# Fitting a Minibinder to a Histidine Phosphotransfer Protein

Let's begin with a histidine. Our target, a plant histidine-containing phosphotransfer protein, belongs to a family that uses this side chain to relay a phosphoryl group between signalling partners.

Here is the target: MDALVAQLQMQFRDYTISLYQQGFLDDQFTELKKLQDDGSPDFVAEVLSLFFEDCVKLIGNMARALDQTGTVDFSQVGASVHQLKGSSSSVGAKRVKGLCVTFKEYCEAKNYEGCVRCLQQVDIEYKALKTKLQDMFNLEKQIIQAGGRVPQVDIN

And here is the 88-residue minibinder we started from: SSSKALKVAVYAFIGFFGGADFEDDDDDEELLRRTLEYLRNNKDISFDELLQFLIDNAGTDEAKAIEERAQRRRSAGQGIFERIIKEL

Predicted starting complex, target first:
């Protein structure tokens, strides 16, 4: 049991560090995790569910706006990008946030093709992040089921 | 310490209810600062009072969006709000 816990904790540390090294997460996610304690054991998962809900809704809104026949309303697309950038910043979704910076530039330039490419990349990256975070949470569950505690991970 | 934790929790709340982008909009940065000041001066604030503060400090179109999000997200938003109160 103790050996299993130690192995799972090592896997969790290595996996978590890899998410930062690959740019899926930034320090804001670390700060978000610090708010979670035994009195609020689902806090991070709950906040992330709000972020993923925003991703689904805002990506859908932007896809519809960009797919309109006639003149594209880049102001409407930009408003959605603005909201998504705020949500991604709040949870430390670094790759999604970075795409939103570029996306806002394309919206300001009224660059239809740039907007479509950014939207496609945002869709890919938020789904990749969701899968990565599901895997991270599954490791947390395994540690707890083995009788251990989820360790604090030093990102330095 | 608790000042940084409070800012992180408030940042999340405003981001999800206010639709704010603090890195890219000076008005959104000012909203965060004013909200933190308001909370420090009103430590017995309720969830609905905090939402009303955001509505009162938003433009007409943003106020409608905040009300709509509050209706859909009250349960999850309560969790973030409770963390804000804990850090005050």
């Amino acid at each position: 049991m103790d050996a299993l816990v130690a192995q799972l904790q090592m896997q969790f540390r290595d996996y978590t560090i890899s998410l930062y090294q690959q740019g899926f997460l930034d320090d804001q996610f670390t700060e978000l995790k610090k708010l979670q304690d035994d009195g609020s054991p689902d806090f991070v998962a709950e906040v992330l569910s709000l972020f993923f809900e925003d991703c689904v809704k805002l990506i859908g809104n932007m896809a519809r706006a960009l797919d309109q026949t006639g003149t594209v309303d880049f102001s409407q697309v930009g408003a959605s990008v603005h909201q998504l950038k705020g949500s991604s910043s709040s949870v430390g979704a670094k790759r999604v946030k970075g795409l939103c910076v570029t996306f806002k530039e394309y919206c300001e330039a009224k660059n239809y093709e740039g907007c479509v490419r950014c939207l496609q990349q945002v869709d890919i990256e938020y789904k990749a992040l969701k899968t990565k975070l599901q895997d991270m949470f599954n490791l947390e569950k395994q540690i707890i089921q083995a009788g251990g505690r989820v360790p604090q991970v030093d990102i330095n | 310490s608790s000042s940084k934790a409070l800012k992180v929790a408030v940042y999340a709340f405003i981001g999800f209810f206010g639709g704010a982008d603090f890195e890219d909009d000076d008005d959104d940065e000012e909203l965060l600062r004013r909200t933190l000041e308001y909370l420090r001066n009103n430590k017995d604030i309720s969830f609905d009072e905090l939402l009303q503060f955001l509505i009162d400090n938003a433009g007409t179109d943003e106020a409608k969006a905040i009300e709509e999000r509050a209706q859909r997200r009250r349960s999850a938003g309560q969790g973030i709000f409770e963390r804000i109160i804990k850090e005050l």

The histidine is the target's His82. The site stretched from there, past Lys85, across a hydrophobic patch that included Leu35, Phe43, Val47 and Leu50, bordered by charged side chains. Every structure and binding effect you'll hear about came from computation, with nothing measured. All substitutions were in the binder, and each variant was compared with the parent sequence, meaning the best design up to that point.

## The hydrophobic patch and its borders

The first variant combined F16V, Q71E and R73Y, and against the parent sequence, computed binding was flat. In the binder's first helix, Phe16 had lain against the target's Val47, Leu50, Phe51, Ser87 and Val91; valine reached only Leu50. The binder's loop residue Arg73, as tyrosine, kept touching Leu50 but gave up salt bridges to the target's Glu53 and Asp54. Position 71 made no lasting contact. A new bridge from the binder's Arg69 to Asp54 may have offset the losses. We kept the parent.

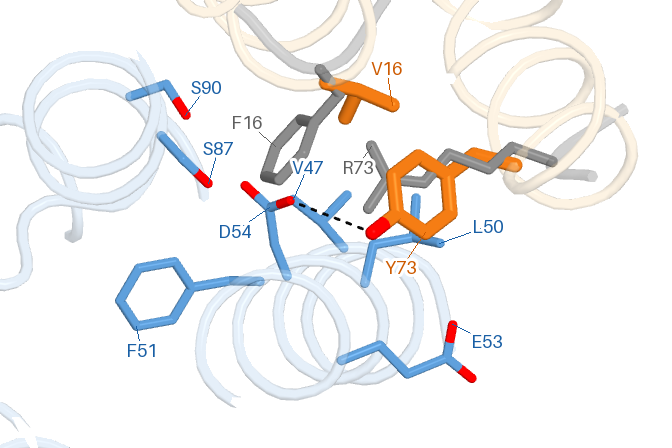
F16V and R73Y near the target's Val47, Leu50, Phe51, Glu53 and Asp54, with old side chains gray, new ones orange and target residues blue. These views use one predicted model apiece and draw its polar contacts as dashes; a bond that most other predictions lack is treated as absent in the text.

Next came Y11V with R72I, a probable wash for binding. Valine in the first helix rested on the target's Ser90, as tyrosine had. In the fourth helix, isoleucine removed a positive charge from beside the target's Lys57, but formed no contact of its own. Neither was retained.

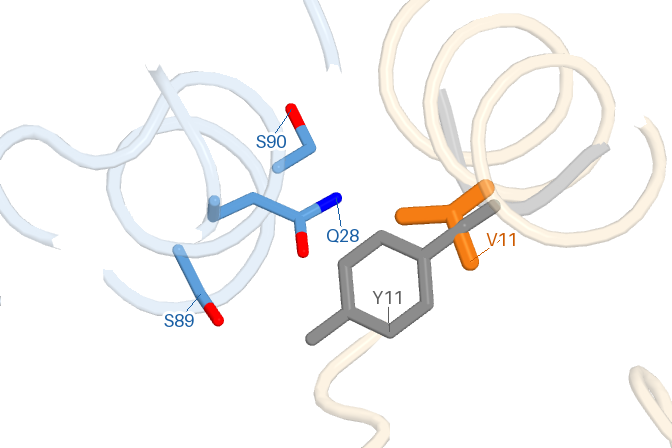
Y11V beside the target's Gln28, Ser89 and Ser90.

After D24N and R83S, the binder was predicted to hold on far more loosely than the parent, and no reliable bound arrangement emerged. The binder's Asp24, in a loop, had paired with the target's Lys104. Its Arg83, in the fifth helix, had covered the target's Leu35 and Phe43, hydrogen-bonded to the Leu35 backbone and paired with Asp37. Serine is probably too short to cover that surface, though either substitution could have been responsible. Both were dropped.

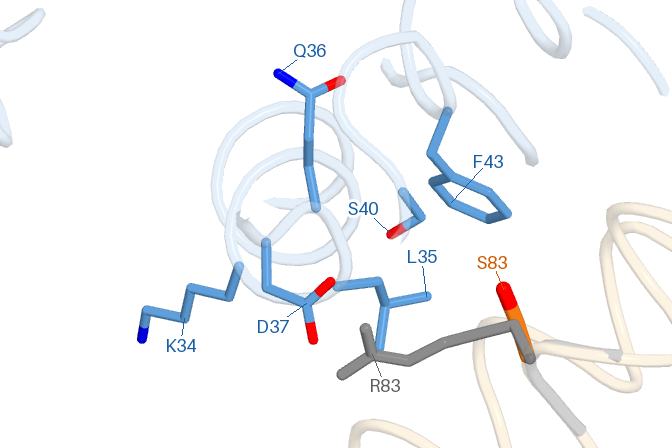
R83S, laid onto the parent's pose, near the target's Leu35, Asp37 and Phe43.

If I had to sum up the prediction for F16L with R72E in a word, it would be better. Leucine kept most of phenylalanine's contacts, losing the target's Val91. Glutamate turned the repulsion with the target's Lys57 into a salt bridge, an attraction isoleucine could not have offered. That seems the likelier explanation, although the two were never separated. Elsewhere, the binder's Arg69 paired with the target's Asp54 and its Ile80 reached Phe43, while its Arg83 let go of Asp37. This became the parent sequence.

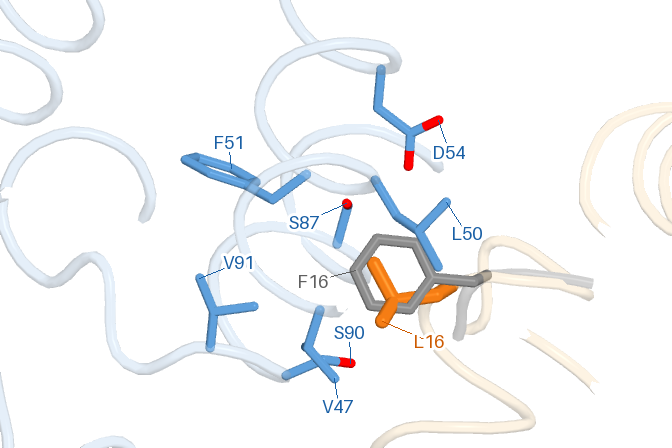
F16L among the target's Val47, Leu50, Phe51, Ser87 and Val91.

## Around the histidine

D28S and E62R, applied to this parent, yielded a looser predicted binder. Asp28, in the binder's second helix, had hydrogen-bonded to the target's His82, and serine made no dependable contact. Position 62 only grazed that histidine, before and after. The binder's Glu23 also lost its bridge to the target's Lys85, though its Arg83 regained Asp37. Removing two acids near a lysine-rich surface plausibly hurt, and we discarded the pair.

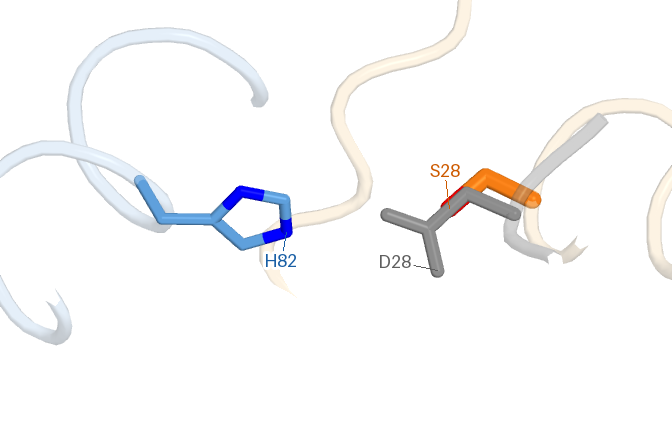
D28S beside the target's His82.

## Along the first helix

What happened to predicted binding with A12V was that it went up. The binder's alanine had only brushed the target's Leu32 and Ser90, whereas valine settled against Val47. The binder's neighbouring Tyr11 also traded packing for a hydrogen bond at the target's Ser89. This substitution came alone, so it gets the credit, presumably for filling spare room with hydrophobic bulk. We carried it forward.

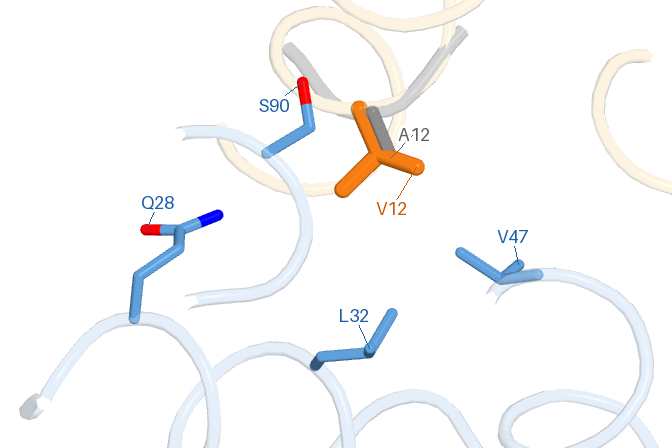
A12V near the target's Leu32, Val47 and Ser90.

Set against that new parent, V8T with Y11T was computed to be positive for binding. Threonine, shaped much like valine, preserved position 8's contacts with the target's Glu31 and Leu35. At position 11, it gave up tyrosine's hydrogen bond to the target's Ser89 and only skimmed Gln28 and Ser90, where the ring had rested. The contacts don't explain this gain. Both threonines joined the parent sequence.

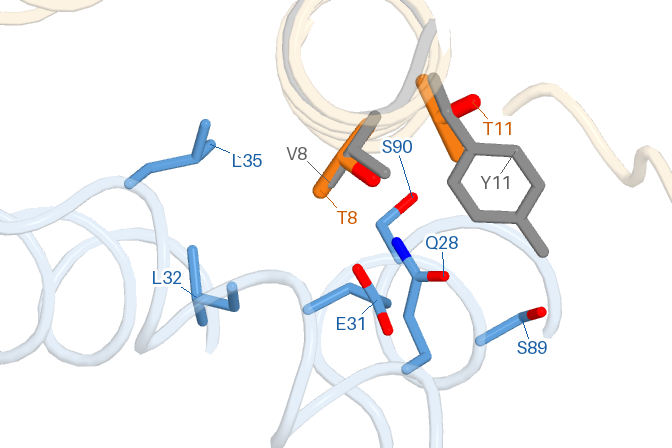
V8T and Y11T facing the target's Gln28, Glu31, Leu35, Ser89 and Ser90.

## The fourth and fifth helices and nearby loops

A63G with R69K was a probable wash on this target. Position 63 had no stable contact either way. Lysine at 69 maintained arginine's salt bridge to the target's Asp54 and no longer sat close to the like-charged Lys57. Either base apparently served, and the parent stood.

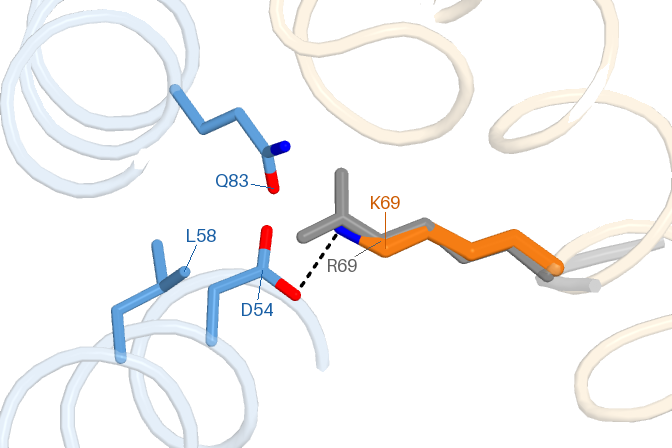
R69K near the target's Asp54, Leu58 and Gln83.

After D25P and I80F, the modelled grip was looser than the parent's. Proline lost the contact that the binder's loop residue Asp25 had made with the target's His82. Phenylalanine, in the fifth helix, touched the target's Phe43 and Val47, just as isoleucine had. The binder's Val12 gained the target's Ser90, but its Leu16 came off Phe51 and Ser87, and its Glu23 stopped packing against Lys97. A bulkier ring or a stiffer loop may have shifted the fit. Neither was kept.

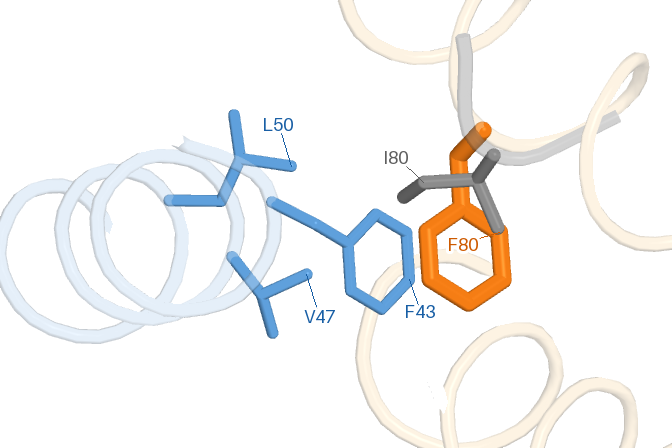
I80F against the target's Phe43, Val47 and Leu50.

For R83M alone, the one-word prediction was neutral. Methionine lost the hydrogen bond to the backbone of the target's Leu35 but still covered Leu35 and Phe43, and the binder's Glu87 moved against Leu35. Set beside the serine variant, that suggests length and packing mattered more here than charge. Arginine stayed.

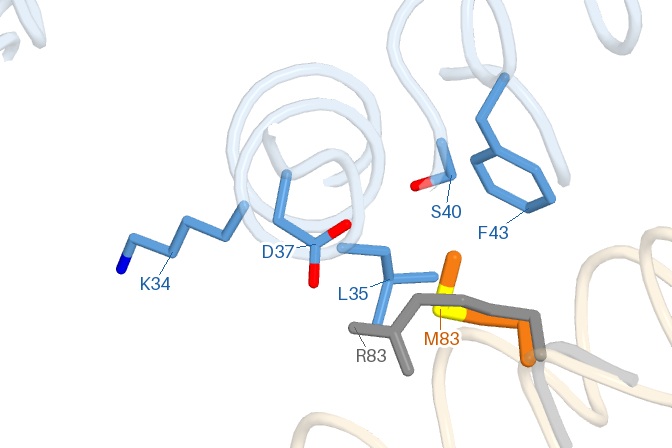
R83M beside the target's Leu35, Asp37 and Phe43.

D61E yielded a binder computed to be equivalent to the parent. This fourth-helix acid had no lasting contact with the target at either length, and we left it as aspartate.

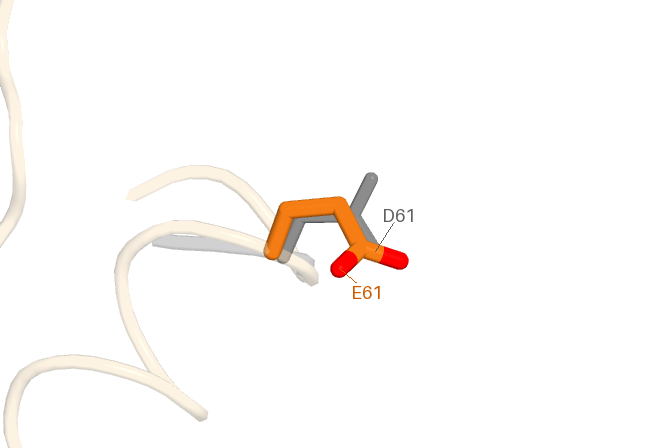
D61E, with no target residue near enough to draw.

With E87Q, predicted binding stayed put. Neither acid nor amide at this fifth-helix position engaged the target consistently. The binder's Ala9 picked up the target's Leu35, and its Arg83 hydrogen-bonded to Ser40, without evident benefit. The parent was unchanged.

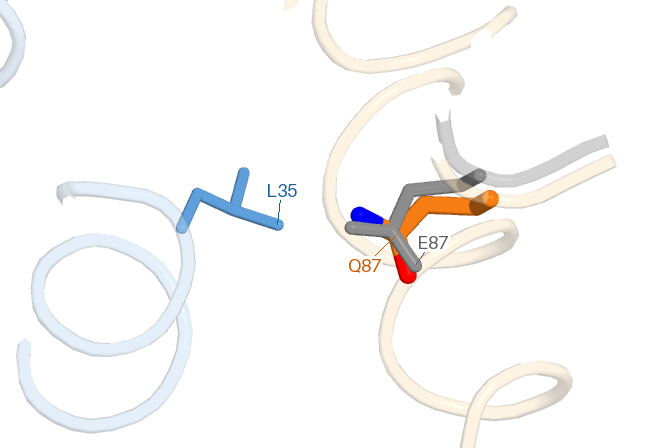
E87Q near the target's Leu35.

Then came A20L, L54A and R83M together, computed to be negative for binding. Leucine at loop position 20 merely grazed the target's His82 and Gly86, where alanine had grazed Gly86. Methionine again covered the target's Leu35 and Phe43. Since R83M alone had been neutral, suspicion falls on the others. The binder's Leu54, in its third helix, had no regular target contact, so shrinking it may have weakened the binder's own fold. All three were set aside.

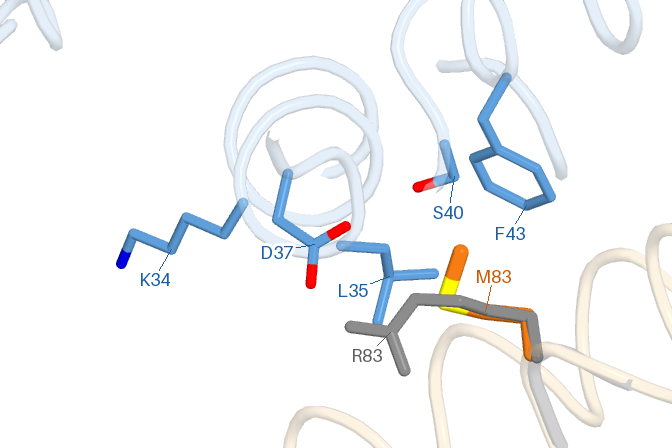
R83M near the target's Leu35, Ser40 and Phe43.

A20R, at that same loop position, was a probable wash. Arginine, like alanine, just brushed the target's Gly86. The binder's Leu16, Asp21 and Glu23 lost contacts with the target's Ser87, Lys104 and Lys97, respectively, at no clear cost. A large side chain evidently could fit here, which adds to my suspicion of L54A. We kept alanine.

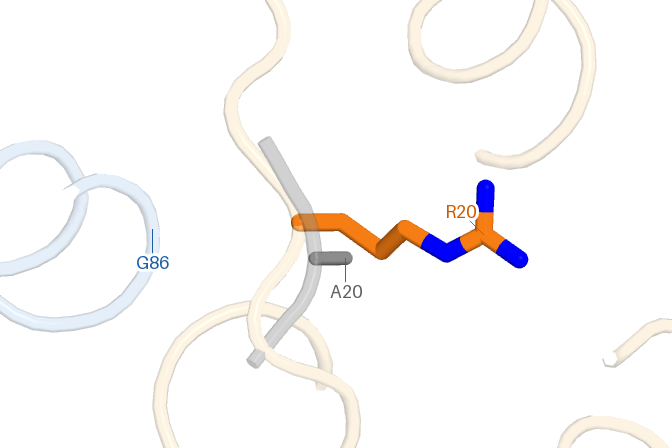
A20R beside the target's Gly86.

After Q52E, E68R and R69K, the binder was predicted to hold on more tightly than the parent. Position 52, in the third helix, stayed clear of the target. In the fourth helix, Arg68 lightly touched the target's Gln83, which glutamate had not, and Lys69 kept the bridge to Asp54 without arginine's closeness to Lys57. R69K had been neutral alongside A63G, so I can't credit it alone, and these small contact changes leave the gain largely unexplained. All three entered the parent sequence.

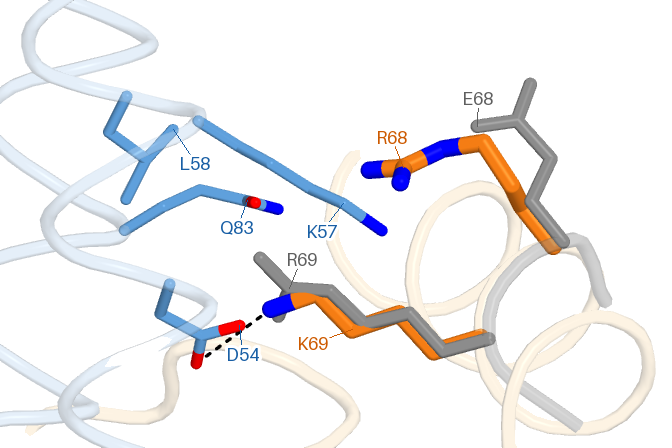
E68R and R69K near the target's Asp54, Lys57 and Gln83.

R83M returned on this new parent, and in a word, the prediction was neutral. Methionine kept the packing on the target's Leu35 and Phe43 and forfeited the backbone hydrogen bond. The binder's Glu87 reached Leu35, and its Glu23 paired with the target's Lys85. Again, arginine stayed.

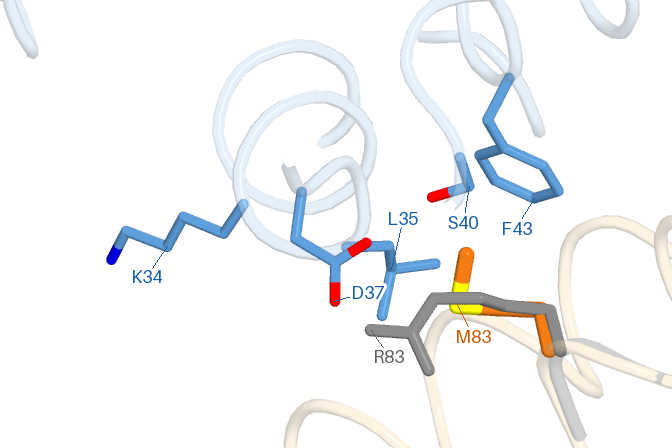
R83M against the target's Leu35 and Phe43.

K43P gave a binder whose expected affinity matched the parent's. This binder loop position lay off the interface as either residue. A bridge from the binder's Glu23 to the target's Lys85 appeared without changing the verdict, and proline was not adopted.

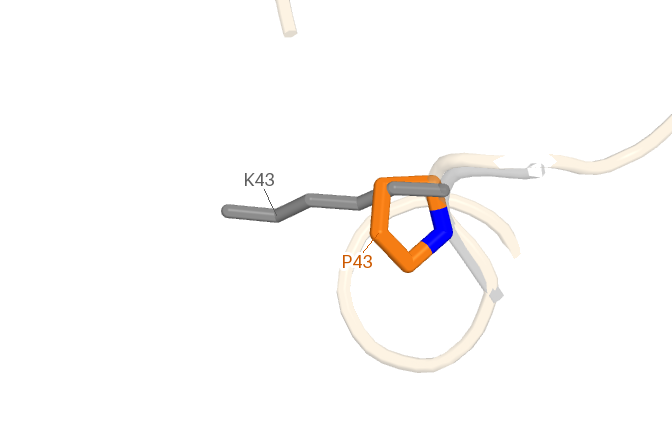
K43P, with no target residue within drawing range.

With A5V and R73Y, predicted binding held level. Position 5, in the first helix, only skimmed the target's Leu35 either way. Tyrosine gave up arginine's salt bridges to the target's Glu53 and Asp54 and its hydrogen bond to the Leu50 backbone, but lay against all three and hydrogen-bonded to Asp54. Other contacts shuffled, with the binder's Val12 moving from the target's Val47 to Leu32. Packing may have compensated for the lost charge. The parent stood.

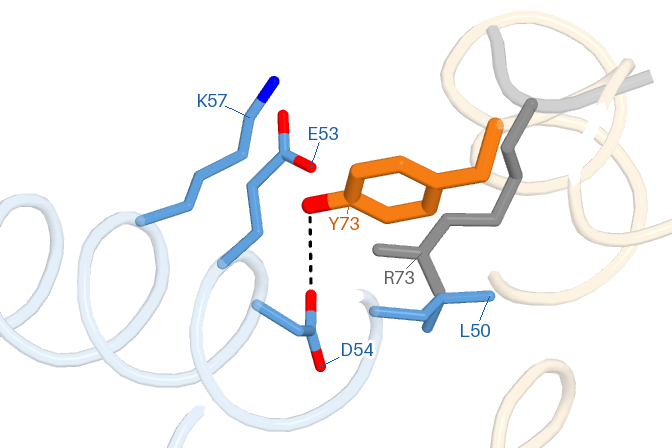
R73Y among the target's Leu50, Glu53, Asp54 and Lys57.

## The whole interface

The best design overall carried V8T, Y11T, A12V, F16L, Q52E, E68R, R69K and R72E. It was predicted to bind far better than the starting design, with a confidently modelled interface.

Its sequence was: SSSKALKTAVTVFIGLFGGADFEDDDDDEELLRRTLEYLRNNKDISFDELLEFLIDNAGTDEAKAIERKAQERRSAGQGIFERIIKEL

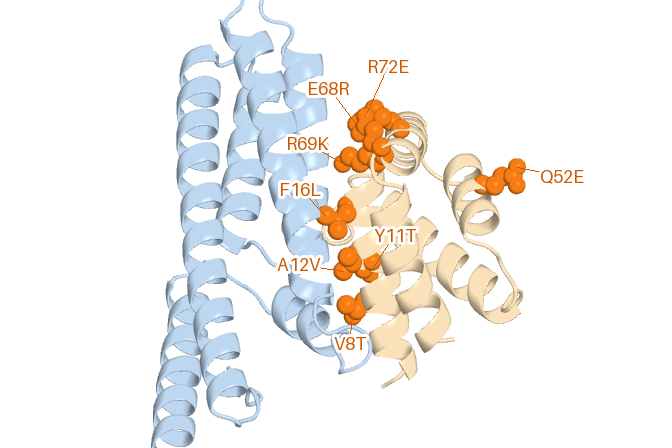
The final complex, with the target pale blue, the binder pale orange and side chains that differ from the start as orange spheres.

So what did this target want? The predictions favored moderate hydrophobic side chains over its Phe43, Val47, Leu50 and Phe51: the binder's Val12, Leu16, Ala76 and Ile80. Valine at 12 was the one gain traced to a single substitution. Position 83 suited a long side chain, arginine or methionine, across the target's Leu35 and Phe43, and the favored design had small, polar threonines at 8 and 11.

Around that core, the predictions favored complementary charges. The binder's Glu72 faced the target's Lys57, and its Asp21, Glu23 and Asp24 faced Lys85 and Lys97. Its Lys4, Lys69 and Lys86 met the target's Glu31, Asp54 and Asp37, while its Arg73 bridged Glu53 and Asp54, though variants with tyrosine there held level.

The cautions all came from combined substitutions, so take them as tentative. The predictions argued against stripping acids from the side facing the target's His82 and nearby lysines, and against serine at binder position 83, phenylalanine at 80 or alanine in place of Leu54.